The target is the Na+-translocating membrane potential-generating system MpsC domain-containing protein from Leptolyngbyaceae.

Target sequence: MEGTVSNPPIVSSAASSSTASQTAGQLEREISQKMQALYKQQLGHQPGKVSCQLFDATLVVVLEDSITQPEQLLLEKGQTKLAEQVRADLSQAMMSPVKSLIESILNVEVLDLLSDATIKTKRTGIIAVLSHTPEVRNPEAIPKIKK

Starting nanobody, numbered sequentially along the chain: QVQLQESGGGLVMTGGSLRLSCAVSGRTFSMIFVAWFRQAPGKEREFVSGMMPAIGKTYSADSVKDRFTISRDKTKNTVYLQMNSLKPEDTAVYYCAAFVRVRLPGSNDYTEKLYWGQGTQVTVSS

The predicted pose of the binder on its target:
């Protein structure tokens, strides 16, 4: 009696790893790490901490210690308006790379990208409006907007 | 380490022009921000003009806007300040400063460091 074993080795633990999507937390961690590297590469200054959270079809990102040393020098030398102008120019320059990074990791379209910074406290905030909630292995872990 | 060497200062008549140069030597990966500052006797060092090469933007203090232009020659790793329509109040020691990416000691990673040159005297006579 040769009962056909239907459990193929192809769909074992390794196959499960190859067919599973990432968790929301894994995607958020990947975005945080790659966002930190992106800012270092593009602006020459690495933020101290990057936090992000999916919330329905929205991604919220906060970058700590994100103000570049040139901006701080301009502030020290009494050039507040120039420091603000530099911050605005840097934010504009980062819009496209940040959008591309989010889209590539979450595999969704970014419909709108809102960004602002507070120079005094050295924080940058980003809100990305997504075309839809990203597909994740644990969809219940993504908070939803109440109706 | 990185060194900055200014040149091109001197004596010039009111209304004249000078071009200052800042040669950057040593191992760097990129210039993040490069600028000229100046210090007249008895005054604090003040910002004159600067640039962020990665985004192609330049910035100037209001007192020199329209008269001074900062530029860069990537092939010579040199930064310039073209000074036109010079006035006696432009008399100062001019310093270049650069935030550059340099390799962290014992690492494949990088950090930003601020370097200053020794300065070059510009004197504008009546």

The structures and binding effects described here may be plausible, but all are computed rather than measured.

## Design 1: Tyr59Glu

In the starting nanobody, the first baseline, CDR2 residue Tyr59 rests against target Gln85 and Val86 and hydrogen-bonds to Asp89. What does Tyr59Glu do?

Prediction: The modelled interface deteriorates sharply, and the binder has no reliable placement. Glutamate removes the aromatic surface and brings a negative charge toward target Asp89, so lost packing and repulsion may both contribute.

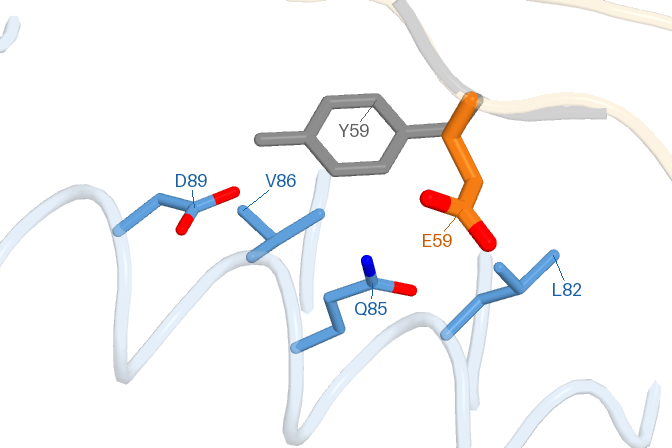
Tyr59Glu laid onto the baseline pose, with the old side chain gray, the new one orange, and target Leu82, Gln85, Val86 and Asp89 blue. Only one of the repeated predictions is pictured each time, with dashes for its possible hydrogen bonds; the description keeps to bonds found in a majority of the models.

## Design 2: Phe99Val

The binder's Phe99, in CDR3, lies against target Gln69, Pro70 and Leu73. How does the smaller side chain of Phe99Val fare?

Prediction: It outperforms the baseline in silico and is carried forward. Val99 keeps target Gln69 and Pro70 but gives up Leu73, while binder Leu114 now reaches that leucine and binder Trp116 meets target Lys77. Removing the ring may let neighbouring residues settle against this helix.

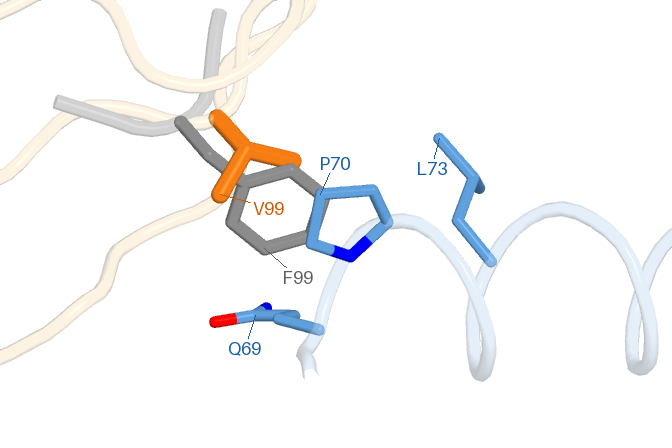
Phe99Val beside target Gln69, Pro70 and Leu73.

## Design 3: Tyr59Asn/Glu112Gln

Binder Tyr59 contacts target Gln85, Val86 and Asp89, while Glu112 in CDR3 touches target Gln69 and hydrogen-bonds to His45. What follows when Tyr59Asn/Glu112Gln makes both amides?

Prediction: The predicted effect is strongly negative, with no convincing bound arrangement. Asparagine is probably too short to replace the tyrosine, and glutamine lacks a charge that may support the bond to target His45. Their separate costs are unknown.

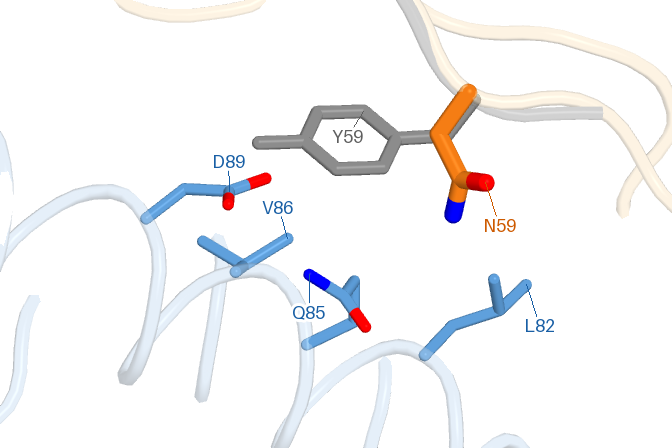
Tyr59Asn overlaid on the baseline pose near target Leu82, Gln85, Val86 and Asp89.

## Design 4: Glu112Val

Glu112Val puts a small hydrophobic side chain where the binder's glutamate meets target His45 and Gln69. How does the interface respond?

Prediction: The design underperforms in silico. Val112 touches target Gly44 and forms a backbone hydrogen bond with Gln69, but the His45 bond is gone. Binder Met52 also leaves target Pro70, and binder Arg101 loses its bond to the target's Lys40 backbone. The new contacts apparently cannot repay these losses.

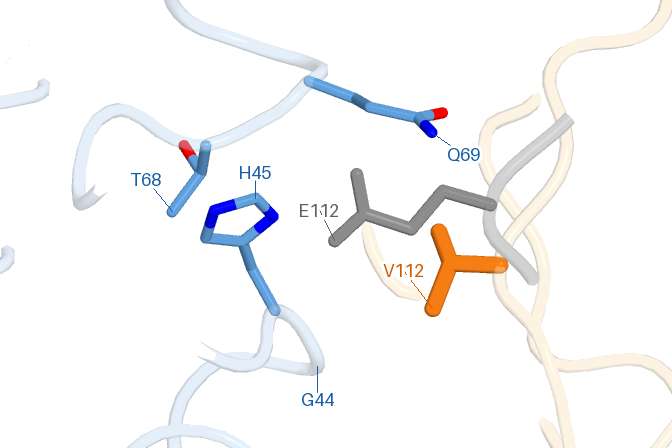
Glu112Val with target Gly44, His45, Thr68 and Gln69.

## Design 5: Ala54Leu/Tyr110Phe

Ala54 in CDR2 only grazes target Gln42, and Tyr110 in CDR3 hardly reaches target Lys40. What comes of Ala54Leu/Tyr110Phe?

Prediction: Predicted affinity is higher, and both substitutions join the baseline. Leu54 remains at the fringe of target Gln42, but Phe110 now rests on target Lys40, although binder Arg101 loses its bond to that lysine's backbone. Without a hydroxyl, the ring may fit better along the lysine's hydrocarbon stem, though neither substitution can be credited alone.

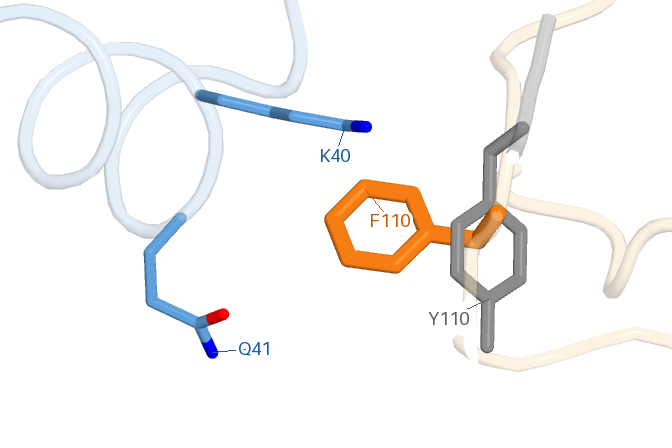
Tyr110Phe next to target Lys40 and Gln41.

## Design 6: Lys57Gly/Glu112Arg

Lys57 in CDR2 leans on target Asp89, and binder Glu112 engages target His45 and Gln69. What happens when Lys57Gly/Glu112Arg removes one side chain and reverses the other's charge?

Prediction: The modelled interface deteriorates severely, leaving the binder's position uncertain. Glycine offers target Asp89 no side chain and may loosen the loop, while arginine's side chain cannot accept a hydrogen bond as glutamate's does. Either could be responsible.

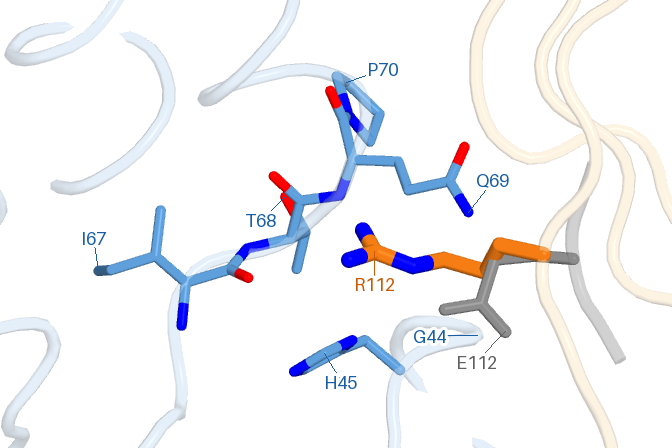
Glu112Arg superimposed on the baseline pose among target Gly44, His45, Ile67, Thr68, Gln69 and Pro70.

## Design 7: Leu114Phe

Leu114 in CDR3 sits against target Leu73. What is the effect of enlarging it through Leu114Phe?

Prediction: Predicted affinity is much lower. Phe114 still touches target Leu73, and binder Glu112 even gains contact with target Gly44 and a bond to the His45 backbone. These contacts do not explain the decline, though a rigid ring may fit less comfortably than leucine.

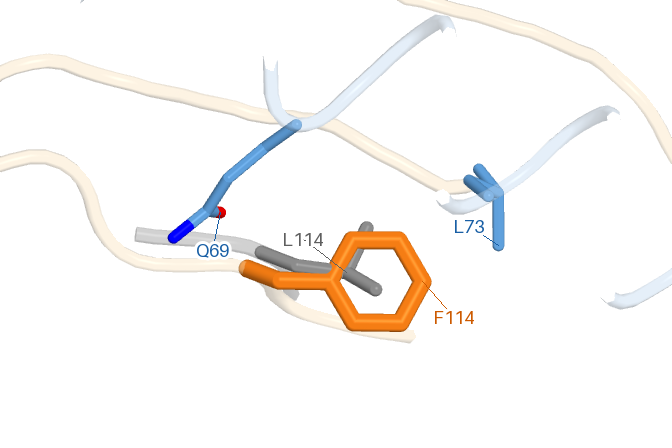
Leu114Phe alongside target Gln69 and Leu73.

## Design 8: Phe33Tyr/Phe110Tyr

Phe33 in CDR1 covers target Pro70, and binder Phe110 lies on target Lys40. What does adding a hydroxyl to each ring, in Phe33Tyr/Phe110Tyr, do?

Prediction: The predicted effect is negative. Tyr33 keeps target Pro70, but Tyr110 once more only brushes Lys40. This fits a preference for phenylalanine at binder position 110, although the added polarity at 33 could also carry a cost.

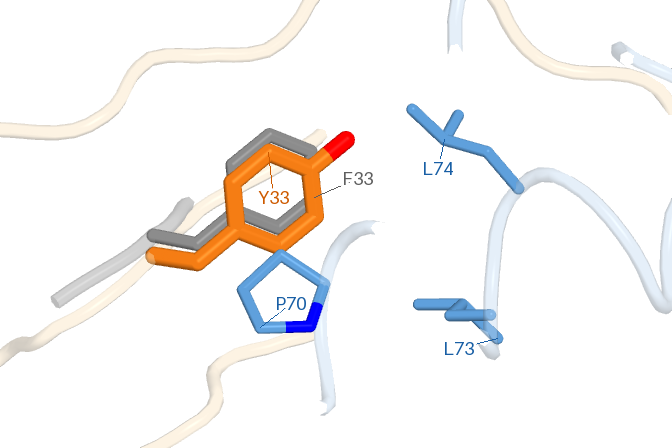
Phe33Tyr near target Pro70, Leu73 and Leu74.

## Design 9: Phe33Leu/Phe110Trp

Phe33Leu/Phe110Trp shrinks the binder side chain on target Pro70 and enlarges the one on target Lys40. How does it compare with the baseline?

Prediction: It underperforms in silico. Leu33 retains target Pro70, Trp110 reaches both Lys40 and Gly44, and binder Arg101 regains its bond to the target's Lys40 backbone. The contacts offer no clear cause, but aromatic rings often stack well on proline, which leucine cannot do.

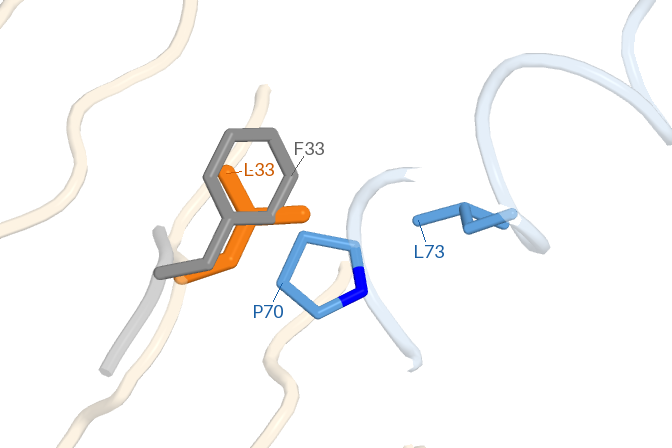
Phe33Leu facing target Pro70 and Leu73.

## Design 10: Phe33Leu/Asp109Gln

Binder Phe33 contacts target Pro70, and Asp109 in CDR3 forms a salt bridge with target Lys40. Where does Phe33Leu/Asp109Gln lead?

Prediction: Predicted affinity is far lower. Leu33 stays on target Pro70, but Gln109 finds no lasting partner. Binder Val99 loses target Pro70, binder Met52 gains target Val86, and binder Arg101 lies close to the similarly charged target Lys40. Losing the acid plausibly leaves those positive charges unbalanced, though Leu33 may share the blame.

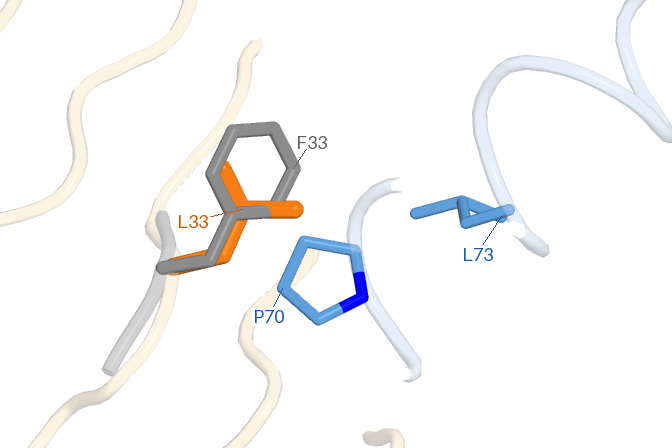
Phe33Leu with target Pro70 and Leu73.

## Design 11: Asp109Thr/Leu114Phe

Binder Asp109 pairs with target Lys40, while binder Leu114 meets target Leu73. What results from Asp109Thr/Leu114Phe?

Prediction: The design underperforms by a wide margin in silico. Thr109 makes no consistent target contact, and Phe114 remains on target Leu73. Losing the salt bridge may hurt, but Leu114Phe was already very costly alone, so this says little about threonine itself.

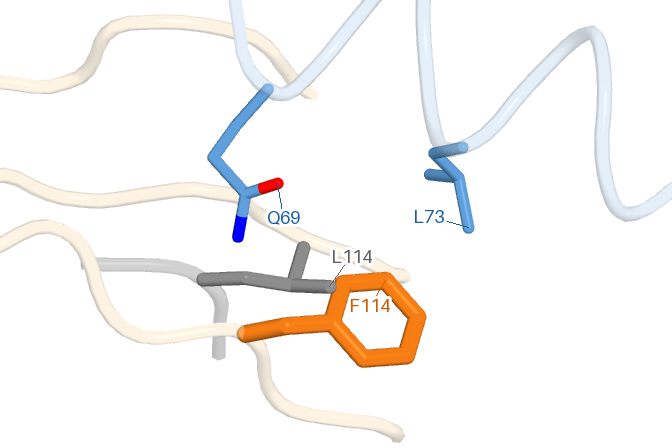
Leu114Phe beside target Gln69 and Leu73.

## Design 12: Lys113Glu

Lys113 in CDR3 makes only glancing contact with target Gln69. What does the charge reversal Lys113Glu bring?

Prediction: Predicted affinity is essentially unchanged, and the baseline keeps its lysine. Glu113 is just as marginal a neighbour of target Gln69, which probably explains why either charge is tolerated.

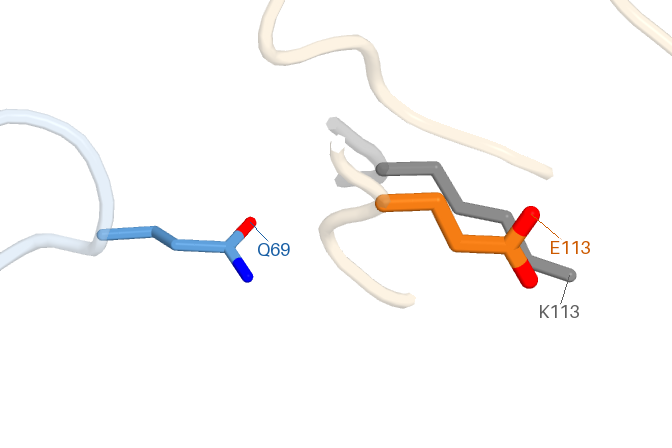
Lys113Glu near target Gln69.

## Design 13: Ile55Val/Glu112Leu

Ile55 in CDR2 nestles against target Asp89, Leu90 and Ala93, and binder Glu112 contacts target His45 and Gln69. How does Ile55Val/Glu112Leu fare?

Prediction: The modelled interface deteriorates greatly, and no dependable complex emerges. Leucine, like valine at 112, cannot make the side-chain hydrogen bond to target His45. Trimming binder Ile55 may also loosen the packing, but its share cannot be separated.

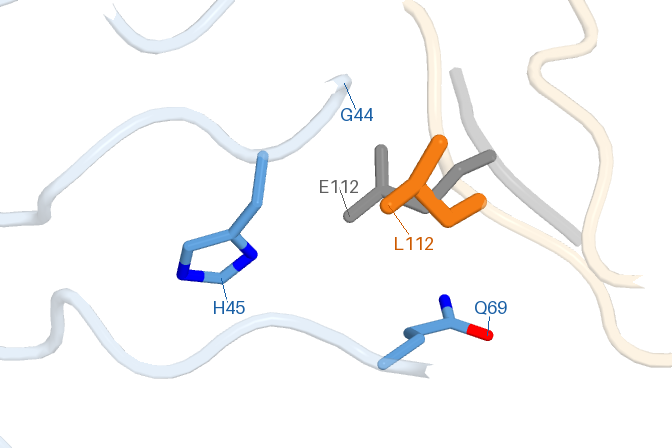
Glu112Leu placed on the baseline pose by target Gly44, His45 and Gln69.

## Design 14: Tyr59Arg

Binder Tyr59 now spans target Leu82, Gln85, Val86 and Asp89, hydrogen-bonding to the aspartate. What happens when Tyr59Arg introduces a positive charge here?

Prediction: The predicted effect is heavily negative, and the binding geometry is unresolved. Arginine could in principle pair with target Asp89, yet it fares poorly, as glutamate does. The site probably depends on tyrosine's flat ring and well-placed hydroxyl more than on charge.

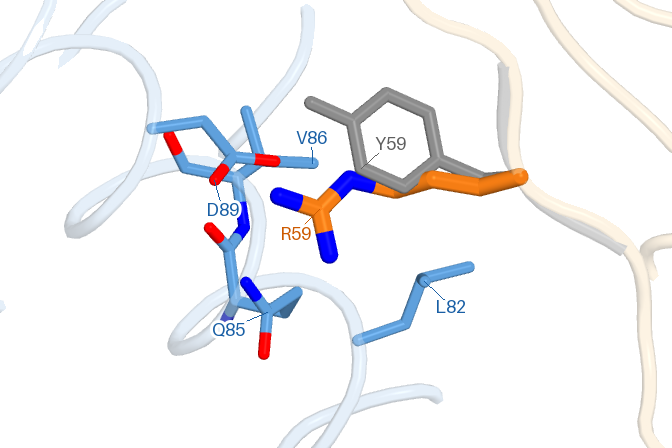
Tyr59Arg laid over the baseline pose with target Leu82, Gln85, Val86 and Asp89.

## Design 15: Phe33Trp/Leu54Ile

Binder Phe33 rests on target Pro70, while binder Leu54 scarcely meets target Gln42. What do the larger ring and shifted branch of Phe33Trp/Leu54Ile do?

Prediction: The modelled interface improves, making this the baseline. Trp33 covers target Pro70 and Leu73, Ile54 reaches target Leu43, and binder Glu112 adds target Gly44. Binder Met52, Tyr59 and Trp116 lose target Pro70, Leu82 and Lys77, respectively. The new hydrophobic contacts seem to outweigh these losses, though either substitution could supply the gain.

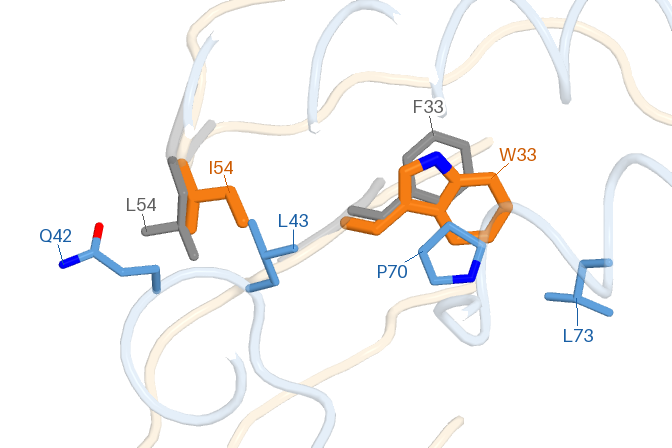
Phe33Trp/Leu54Ile among target Gln42, Leu43, Pro70 and Leu73.

## Design 16: Glu112Val

Binder Glu112 now touches target Gly44, hydrogen-bonds to His45 and makes a backbone hydrogen bond with Gln69. How does Glu112Val behave in this setting?

Prediction: Predicted affinity is much lower, with no trustworthy placement of the binder. Valine is thus unfavorable on two different baselines, supporting the inference that glutamate's bond to target His45 matters.

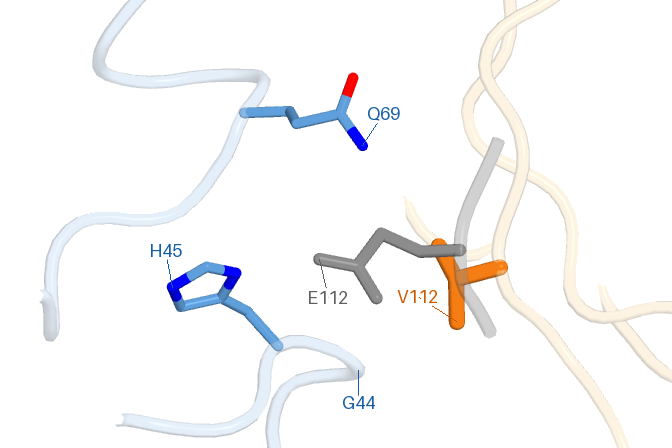
Glu112Val overlaid on the baseline pose beside target Gly44, His45 and Gln69.

## What does this target want from a binder?

Design 15 is the best overall and far outperforms the starting nanobody in silico. Relative to the start, it carries Phe33Trp/Ala54Ile/Phe99Val/Tyr110Phe.

Final sequence: QVQLQESGGGLVMTGGSLRLSCAVSGRTFSMIWVAWFRQAPGKEREFVSGMMPIIGKTYSADSVKDRFTISRDKTKNTVYLQMNSLKPEDTAVYYCAAVVRVRLPGSNDFTEKLYWGQGTQVTVSS

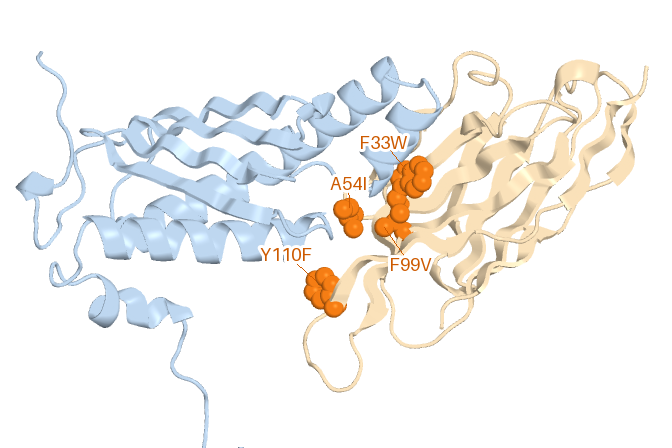
The whole final complex, with the target pale blue, the binder pale orange and side chains that differ from the start as orange spheres.

The predictions favor keeping three polar anchors on the binder: Tyr59 for target Asp89, Glu112 for target His45, and Asp109 for target Lys40. The first two are supported by single substitutions, whereas Asp109 is only ever changed alongside another residue.

Around these, they favor hydrophobic side chains of particular sizes. The target helix bearing Pro70 and Leu73 suits a large aromatic at binder position 33, a compact valine at 99 and leucine at 114. Binder Ile54 meets target Leu43, and binder Phe110 lies along target Lys40, although the evidence at 33, 54 and 110 comes from paired substitutions. The final model also retains framework Phe47 against target Leu74, Gln79 and Leu82, and binder Met52, Ile55 and Lys57 along the target's Asp89 to Ala93 stretch.

The predictions argue against charged replacements at binder position 59, hydrophobic ones at 112 and phenylalanine at 114, while either lysine or glutamate is tolerated at 113. Extra bulk and extra contacts do not by themselves raise predicted affinity.